Side-chain swaps in a minibinder against a DUF861 protein

The target is a DUF861 domain-containing protein from Glutamicibacter.

Target sequence: MTGFSSQPTSDELLELPITHHPINTAQRIEGQVPATTGFQQLSNLGEAEIGIWEMSPGAMQDIEADEYFAVLRGRGQLQILAEDGTVAQDFTLAAGTSLRLTAGMRTRWTVAETLRKIYFTL

Starting binder sequence: VRYLSAGDEYAKSKARRHARRLEELARALRDGSFTARDARQVRAFYDYYSAEDDPYFRRFFRENFGDLDFIQ

The predicted pose of the binder on its target:
Amino acid sequence: MTGFSSQPTSDELLELPITHHPINTAQRIEGQVPATTGFQQLSNLGEAEIGIWEMSPGAMQDIEADEYFAVLRGRGQLQILAEDGTVAQDFTLAAGTSLRLTAGMRTRWTVAETLRKIYFTL
Amino acid sequence: VRYLSAGDEYAKSKARRHARRLEELARALRDGSFTARDARQVRAFYDYYSAEDDPYFRRFFRENFGDLDFIQ
Repeated sequence: MTGFSSQPTSDELLELPITHHPINTAQRIEGQVPATTGFQQLSNLGEAEIGIWEMSPGAMQDIEADEYFAVLRGRGQLQILAEDGTVAQDFTLAAGTSLRLTAGMRTRWTVAETLRKIYFTL
Repeated sequence: VRYLSAGDEYAKSKARRHARRLEELARALRDGSFTARDARQVRAFYDYYSAEDDPYFRRFFRENFGDLDFIQ
């Protein structure tokens, strides 16, 4: 047992300790404060992995896999980039925000208050 | 290079998911079910991993997607 029940409550998810690590060089955005991140896999539902991901205040960029997520707590911004590198979509992140990410999306995450999401990814 | 960070287990897991998705897309190309949307996904990964100069992904793209006009 990872110290977390197989049928967690919302309070357990919000309070699960997550160890952070620095983001890698490719995830850093020049001129911005790099974030730290951490995660904990919780379960699988068929082939989908379910887990918790957390990001400290700061910025990062990424290329995504197929995923659905919902924000559990924190505040920030998520930008989806077009092929030419311009911002195509811009989302405010707060508790209750949910979004489907598709494989190949290029993203920029900017966090003001430590952001925690539950994710479902293939 | 990107996979050598000790604190980067989530990014490694995501890269494995990228590879799995690309294998599905390669099968779609061989099976004739490959769509324009599929090609855009391949292009996004190709552009990303070409910038990283990763020999595994470079060979993978040429072997599986070499008929696409953006693959070198």

All structures here are models, and each verdict on whether a swap helps, harms or preserves binding comes from computation rather than measurement.

The first design, H18R, reduces predicted binding. In the binder's first helix, H18 hydrogen-bonds to the backbone of target I63 and E64 and rests against I63 and A65. Arginine adds a salt bridge to target D62 and keeps the bond to I63, but gives up the one to E64. The compact ring probably fits this stretch of backbone better than a long, flexible side chain does. H18 stays.

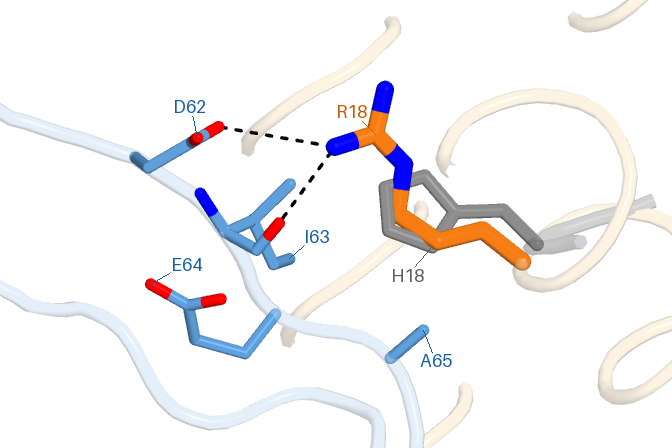
H18R, with the old side chain in gray, the new one in orange, and target D62, I63, E64 and A65 in blue. The close-ups each come from a single predicted structure, whose polar contacts are dashed; a bond that most other predictions lack is treated as absent in the text.

With K14H, a turn earlier in that helix, predicted binding is unchanged. Lysine forms salt bridges with target D62 and E64, whereas histidine lies against D62 and hydrogen-bonds to it. Elsewhere, binder R40 gains a salt bridge to target E83, while binder R17 and H18 lose contact with target T121 and A65, respectively. The gains may offset the losses, and the lysine is retained.

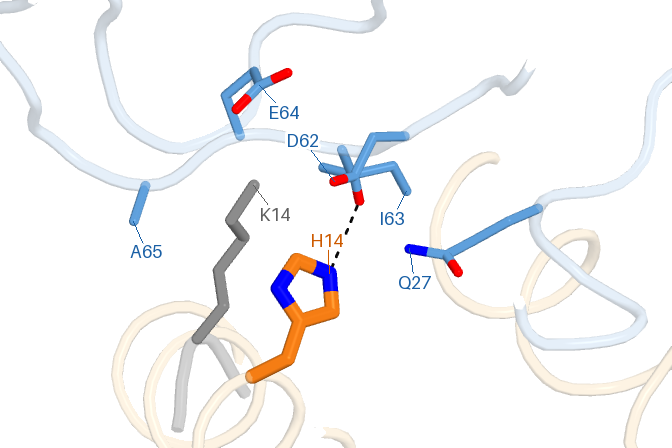
K14H beside target Q27, D62, I63, E64 and A65.

A11S makes no appreciable difference to predicted binding. This first-helix alanine only grazes target N24. Serine comes near Q27 as well, but its hydroxyl makes no lasting hydrogen bond to either amide, and the swap is not kept.

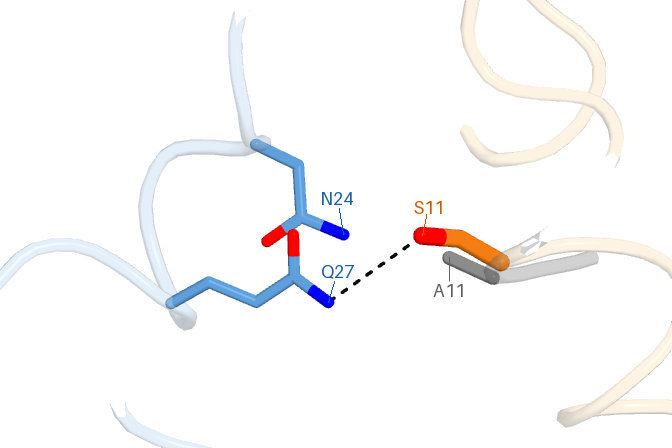
A11S with target N24 and Q27.

Y48V, in the second helix, also leaves predicted binding where it was. Tyrosine and valine both lie against target I63, so a smaller hydrophobic group seems able to serve here. Binder Y3 also picks up hydrogen bonds to target N24 and D62, which could mask some cost of removing the ring. The running best is still the starting sequence.

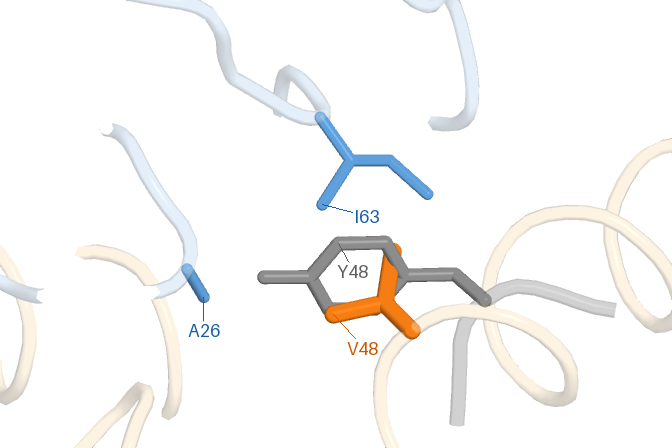
Y48V near target A26 and I63.

Predicted binding holds level with R2K. In the binder's N-terminal loop, arginine just brushes target N24 and A26, and lysine makes no persistent contact. The charge is conserved and there is little interaction to lose. The swap is dropped.

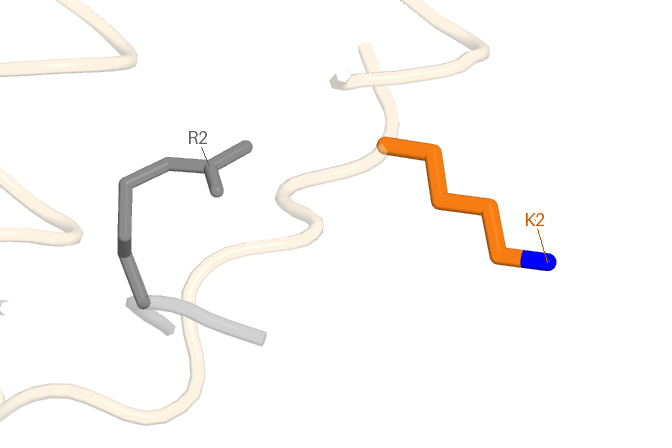
R2K, with the old binder laid onto the new pose and no target residue close enough to be drawn.

R17Y is predicted to impair binding. From the first helix, R17 lies along target E49, T121 and L122 and forms a salt bridge with E49. Tyrosine touches the same residues but offers E49 only a neutral hydrogen bond. With the packing partners preserved, the lost charge pairing is the likeliest cause, and arginine stays.

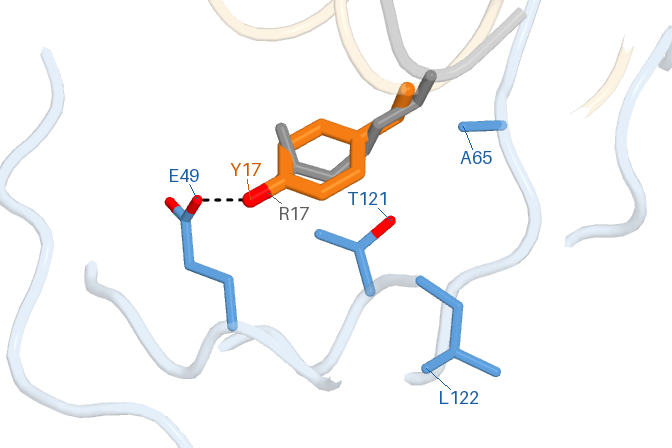
R17Y among target E49, A65, T121 and L122.

For R37K, predicted binding is essentially the same. This second-helix arginine makes only glancing contact with target T102, and lysine has no regular partner. The position looks peripheral in this design, and the swap is set aside.

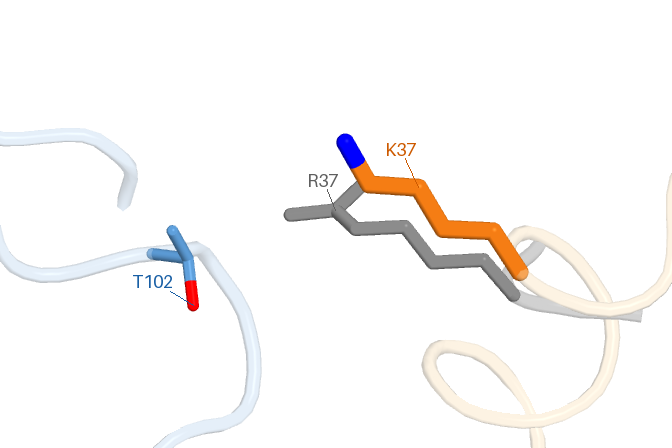
R37K with target T102.

A51I is predicted to improve binding. The alanine, further along the second helix, has no consistent contact with the target, but isoleucine reaches T25 and A26 in a target helix. A branched hydrocarbon suits the methyl groups of those residues, and plausibly covers surface that alanine leaves open. Binder A44 and D47 also engage target R106, the latter through a salt bridge, and binder K14 settles against target E64. This design becomes the running best.

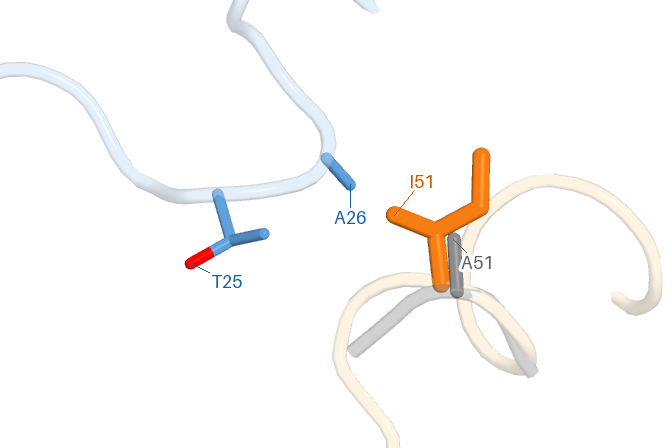
A51I against target T25 and A26, with the old binder laid onto the new pose.

On that background, A44L sharply reduces predicted binding. In the second helix, A44 sits against target G104 and R106. Leucine keeps R106 but trades G104 for I63. Binder Q41 loses its hydrogen bond to the backbone of target A103, and binder K14 and H18 lose packing against target E64 and A65, though binder R40 gains a salt bridge to target E83. Leucine's particular shape may disturb how the helices seat. Alanine is retained.

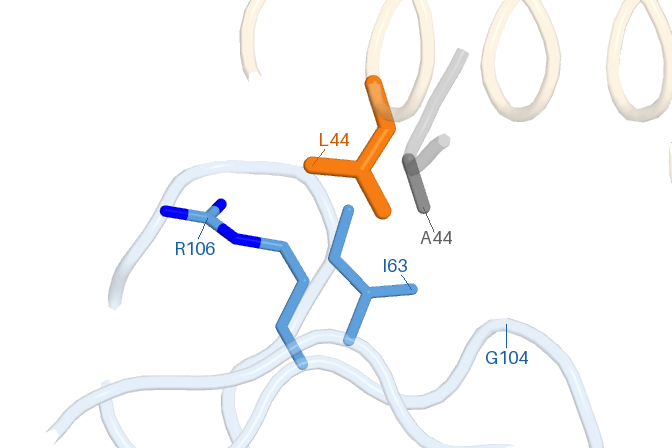
A44L with target I63, G104 and R106.

A44W, at the same position, leaves predicted binding about level with the running best. Tryptophan lies against target E83 and R106 instead of G104 and R106. The Q41 bond to target A103 and the H18 contact with target A65 go again, and binder Y10 leaves target Y119. In return, Y10 hydrogen-bonds to target W53, and binder R37 and R40 form salt bridges with target E83. Size alone therefore cannot explain the leucine result. The flat ring may find room toward E83, with the new contacts making up for the lost ones. The swap is not adopted.

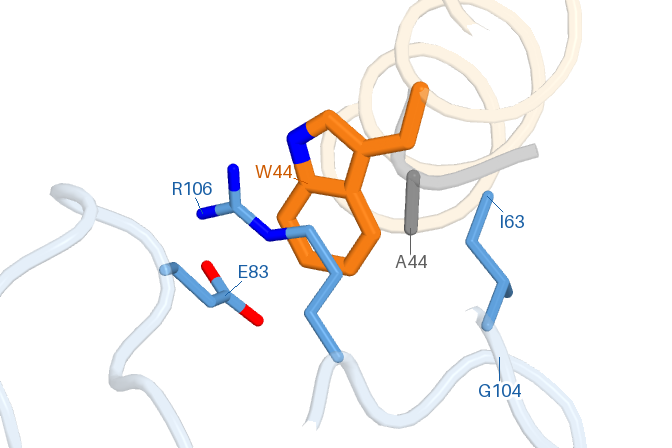
A44W with target I63, E83, G104 and R106.

With A11D, predicted binding is improved. Where alanine merely skims target N24, aspartate hydrogen-bonds to target Q27, and binder D8 comes to rest against target F39. A carboxylate is a good acceptor for a glutamine amide and extends further than the serine hydroxyl, which may be why it achieves what serine does not. The running best is now A11D/A51I.

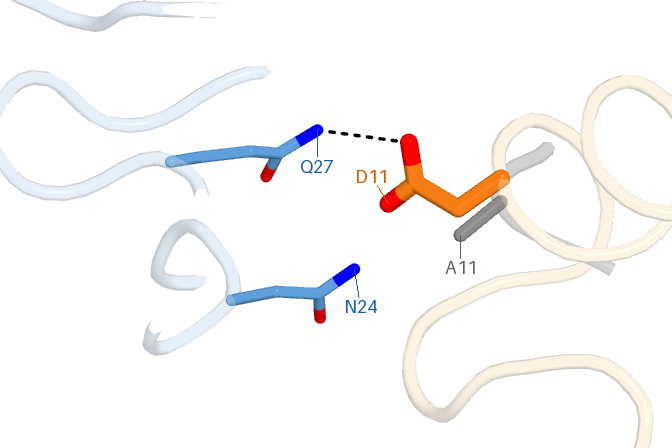
A11D beside target N24 and Q27.

D47E lowers predicted binding. Either acid at this second-helix position forms a salt bridge with target R106, but with glutamate the bond between binder D11 and target Q27 disappears. The extra methylene may nudge the binder as the bridge forms, although the local contacts do not explain the result. D47 stays.

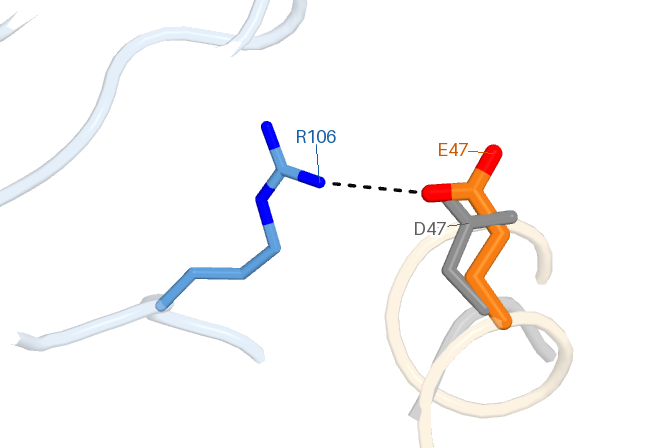
D47E with target R106.

Y10E is predicted to weaken binding. In the first helix, Y10 nestles among the target aromatics F39, W53 and Y119. Glutamate still touches F39 and hydrogen-bonds to target H21, T37, W53 and the backbone of G38, but it no longer reaches Y119. Binder D11 switches from target Q27 to N24, and binder D8 leaves target F39. The new hydrogen bonds probably fail to repay the cost of taking a charge out of water and removing a ring from an aromatic patch. Tyrosine is kept.

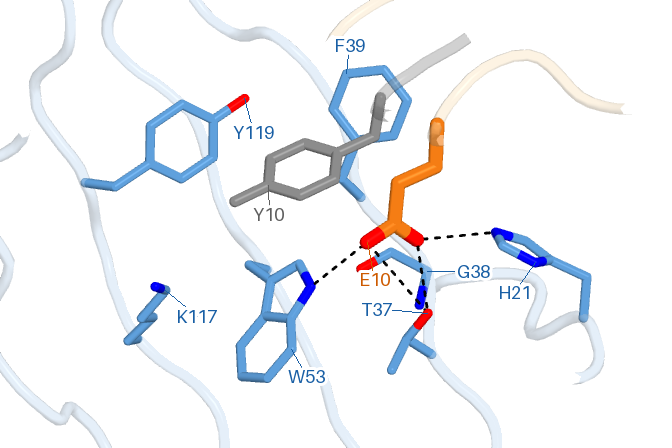
Y10E among target H21, T37, G38, F39, W53, K117 and Y119.

Predicted binding falls with K14R. Lysine pairs with both target D62 and E64, while arginine keeps D62 and bonds to the backbone of I63 instead of pairing with E64. Binder D11 loses target Q27, and binder Y48 loses target D62. Since histidine is tolerated in the starting sequence without either salt bridge, the trouble may be that the long side chain and its broad guanidinium group unsettle neighboring contacts. The swap is discarded.

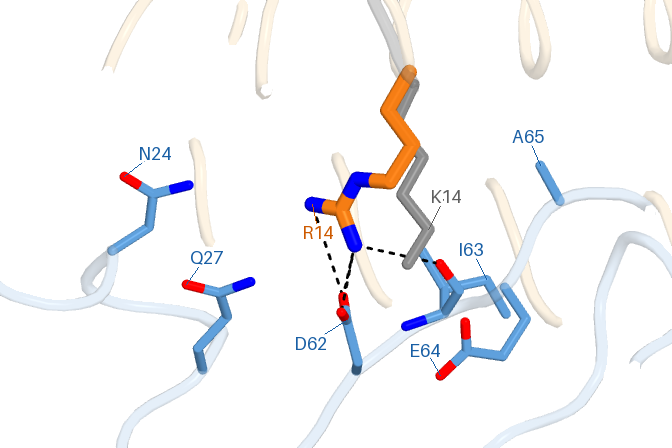
K14R with target N24, Q27, D62, I63, E64 and A65.

K14Y reduces predicted binding by a wide margin. Tyrosine abandons target D62 and E64 for a hydrogen bond to target N24, and the binder shifts on the target. Binder R17 takes over the acidic pair, while binder D8 and E9 come away from target F39 and binder Y10 from target W53. Together, the variants suggest that position 14 needs to engage D62 without displacing the rest of the helix. Lysine remains.

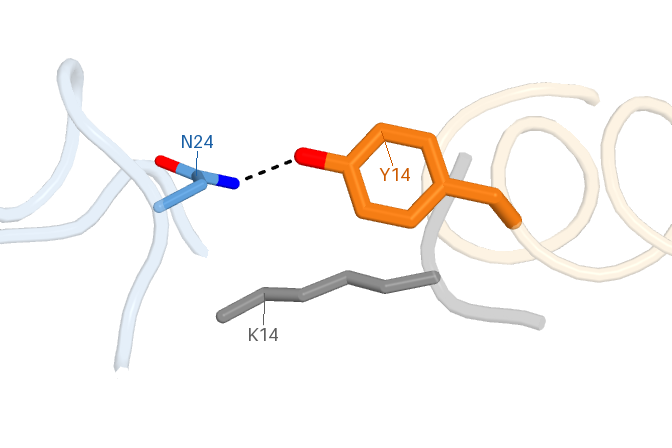
K14Y with target N24, the old binder laid onto the new pose.

E9L brings a large drop in predicted binding. Near the start of the first helix, E9 lies against target F39. Leucine might seem a natural partner for that ring, yet it makes no sustained contact with the target. Binder D8 also loses F39, D11 loses target Q27, and K14 loses its packing against target E64. Glutamate may help position this end of the helix, with its methylenes on the ring and its charge in water, but the contacts give no firm account of so large an effect. The swap is rejected.

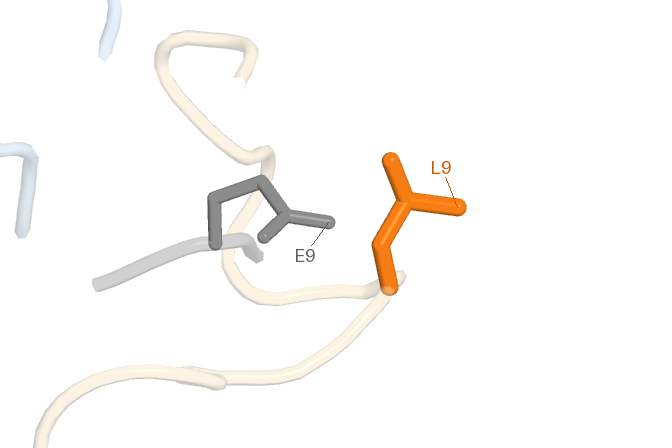
E9L, with the old binder laid onto the new pose and no target residue near enough to be drawn.

The best design overall is A11D/A51I. Its predicted binding is greatly improved over the start, and its interface is modelled with confidence.

Final binder sequence: VRYLSAGDEYDKSKARRHARRLEELARALRDGSFTARDARQVRAFYDYYSIEDDPYFRRFFRENFGDLDFIQ

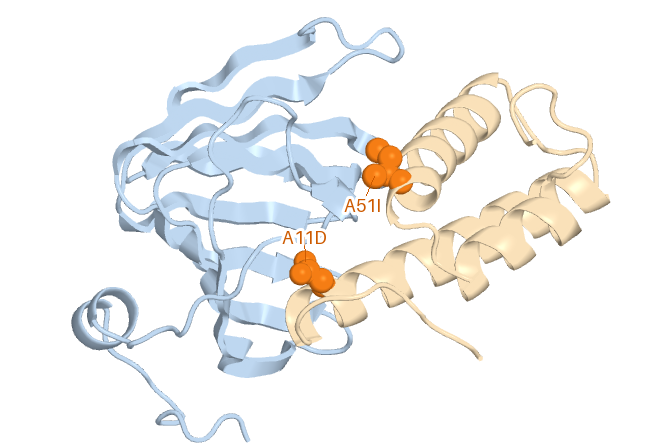
The whole final complex, with the target in pale blue, the binder in pale orange, and the side chains changed by A11D/A51I as orange spheres.

From the binder's first helix, the predictions favor an aromatic ring at position 10 against target F39, W53 and Y119, with glutamate at 9 beside F39 and aspartate at 11 to accept a hydrogen bond from target Q27. They favor lysine at 14 for target D62 and E64, with histidine tolerated in the starting sequence, arginine at 17 for target E49, and histidine at 18 for the backbone of target I63 and E64.

From the second helix, they favor a branched hydrophobic side chain at 51 over target T25 and A26, the shorter acid at 47 for target R106, and alanine at 44 against target G104, though tryptophan is accommodated. Target I63 is covered by binder F45 and Y48, and valine can replace Y48 in the starting sequence. F45 and Q41, which bonds to the backbone of target A103, also contribute contacts but are untested. Conservative swaps at binder positions 2 and 37 make little difference.

The predictions argue most strongly against leucine at binder positions 9 and 44 and tyrosine at 14. They also disfavor an acid at 10, tyrosine at 17, and longer charged side chains at 14, 18 and 47. Both gains in predicted binding come from giving a scarcely engaged alanine a side chain that reaches the target's T25–Q27 helix, while leaving the established interface residues in place.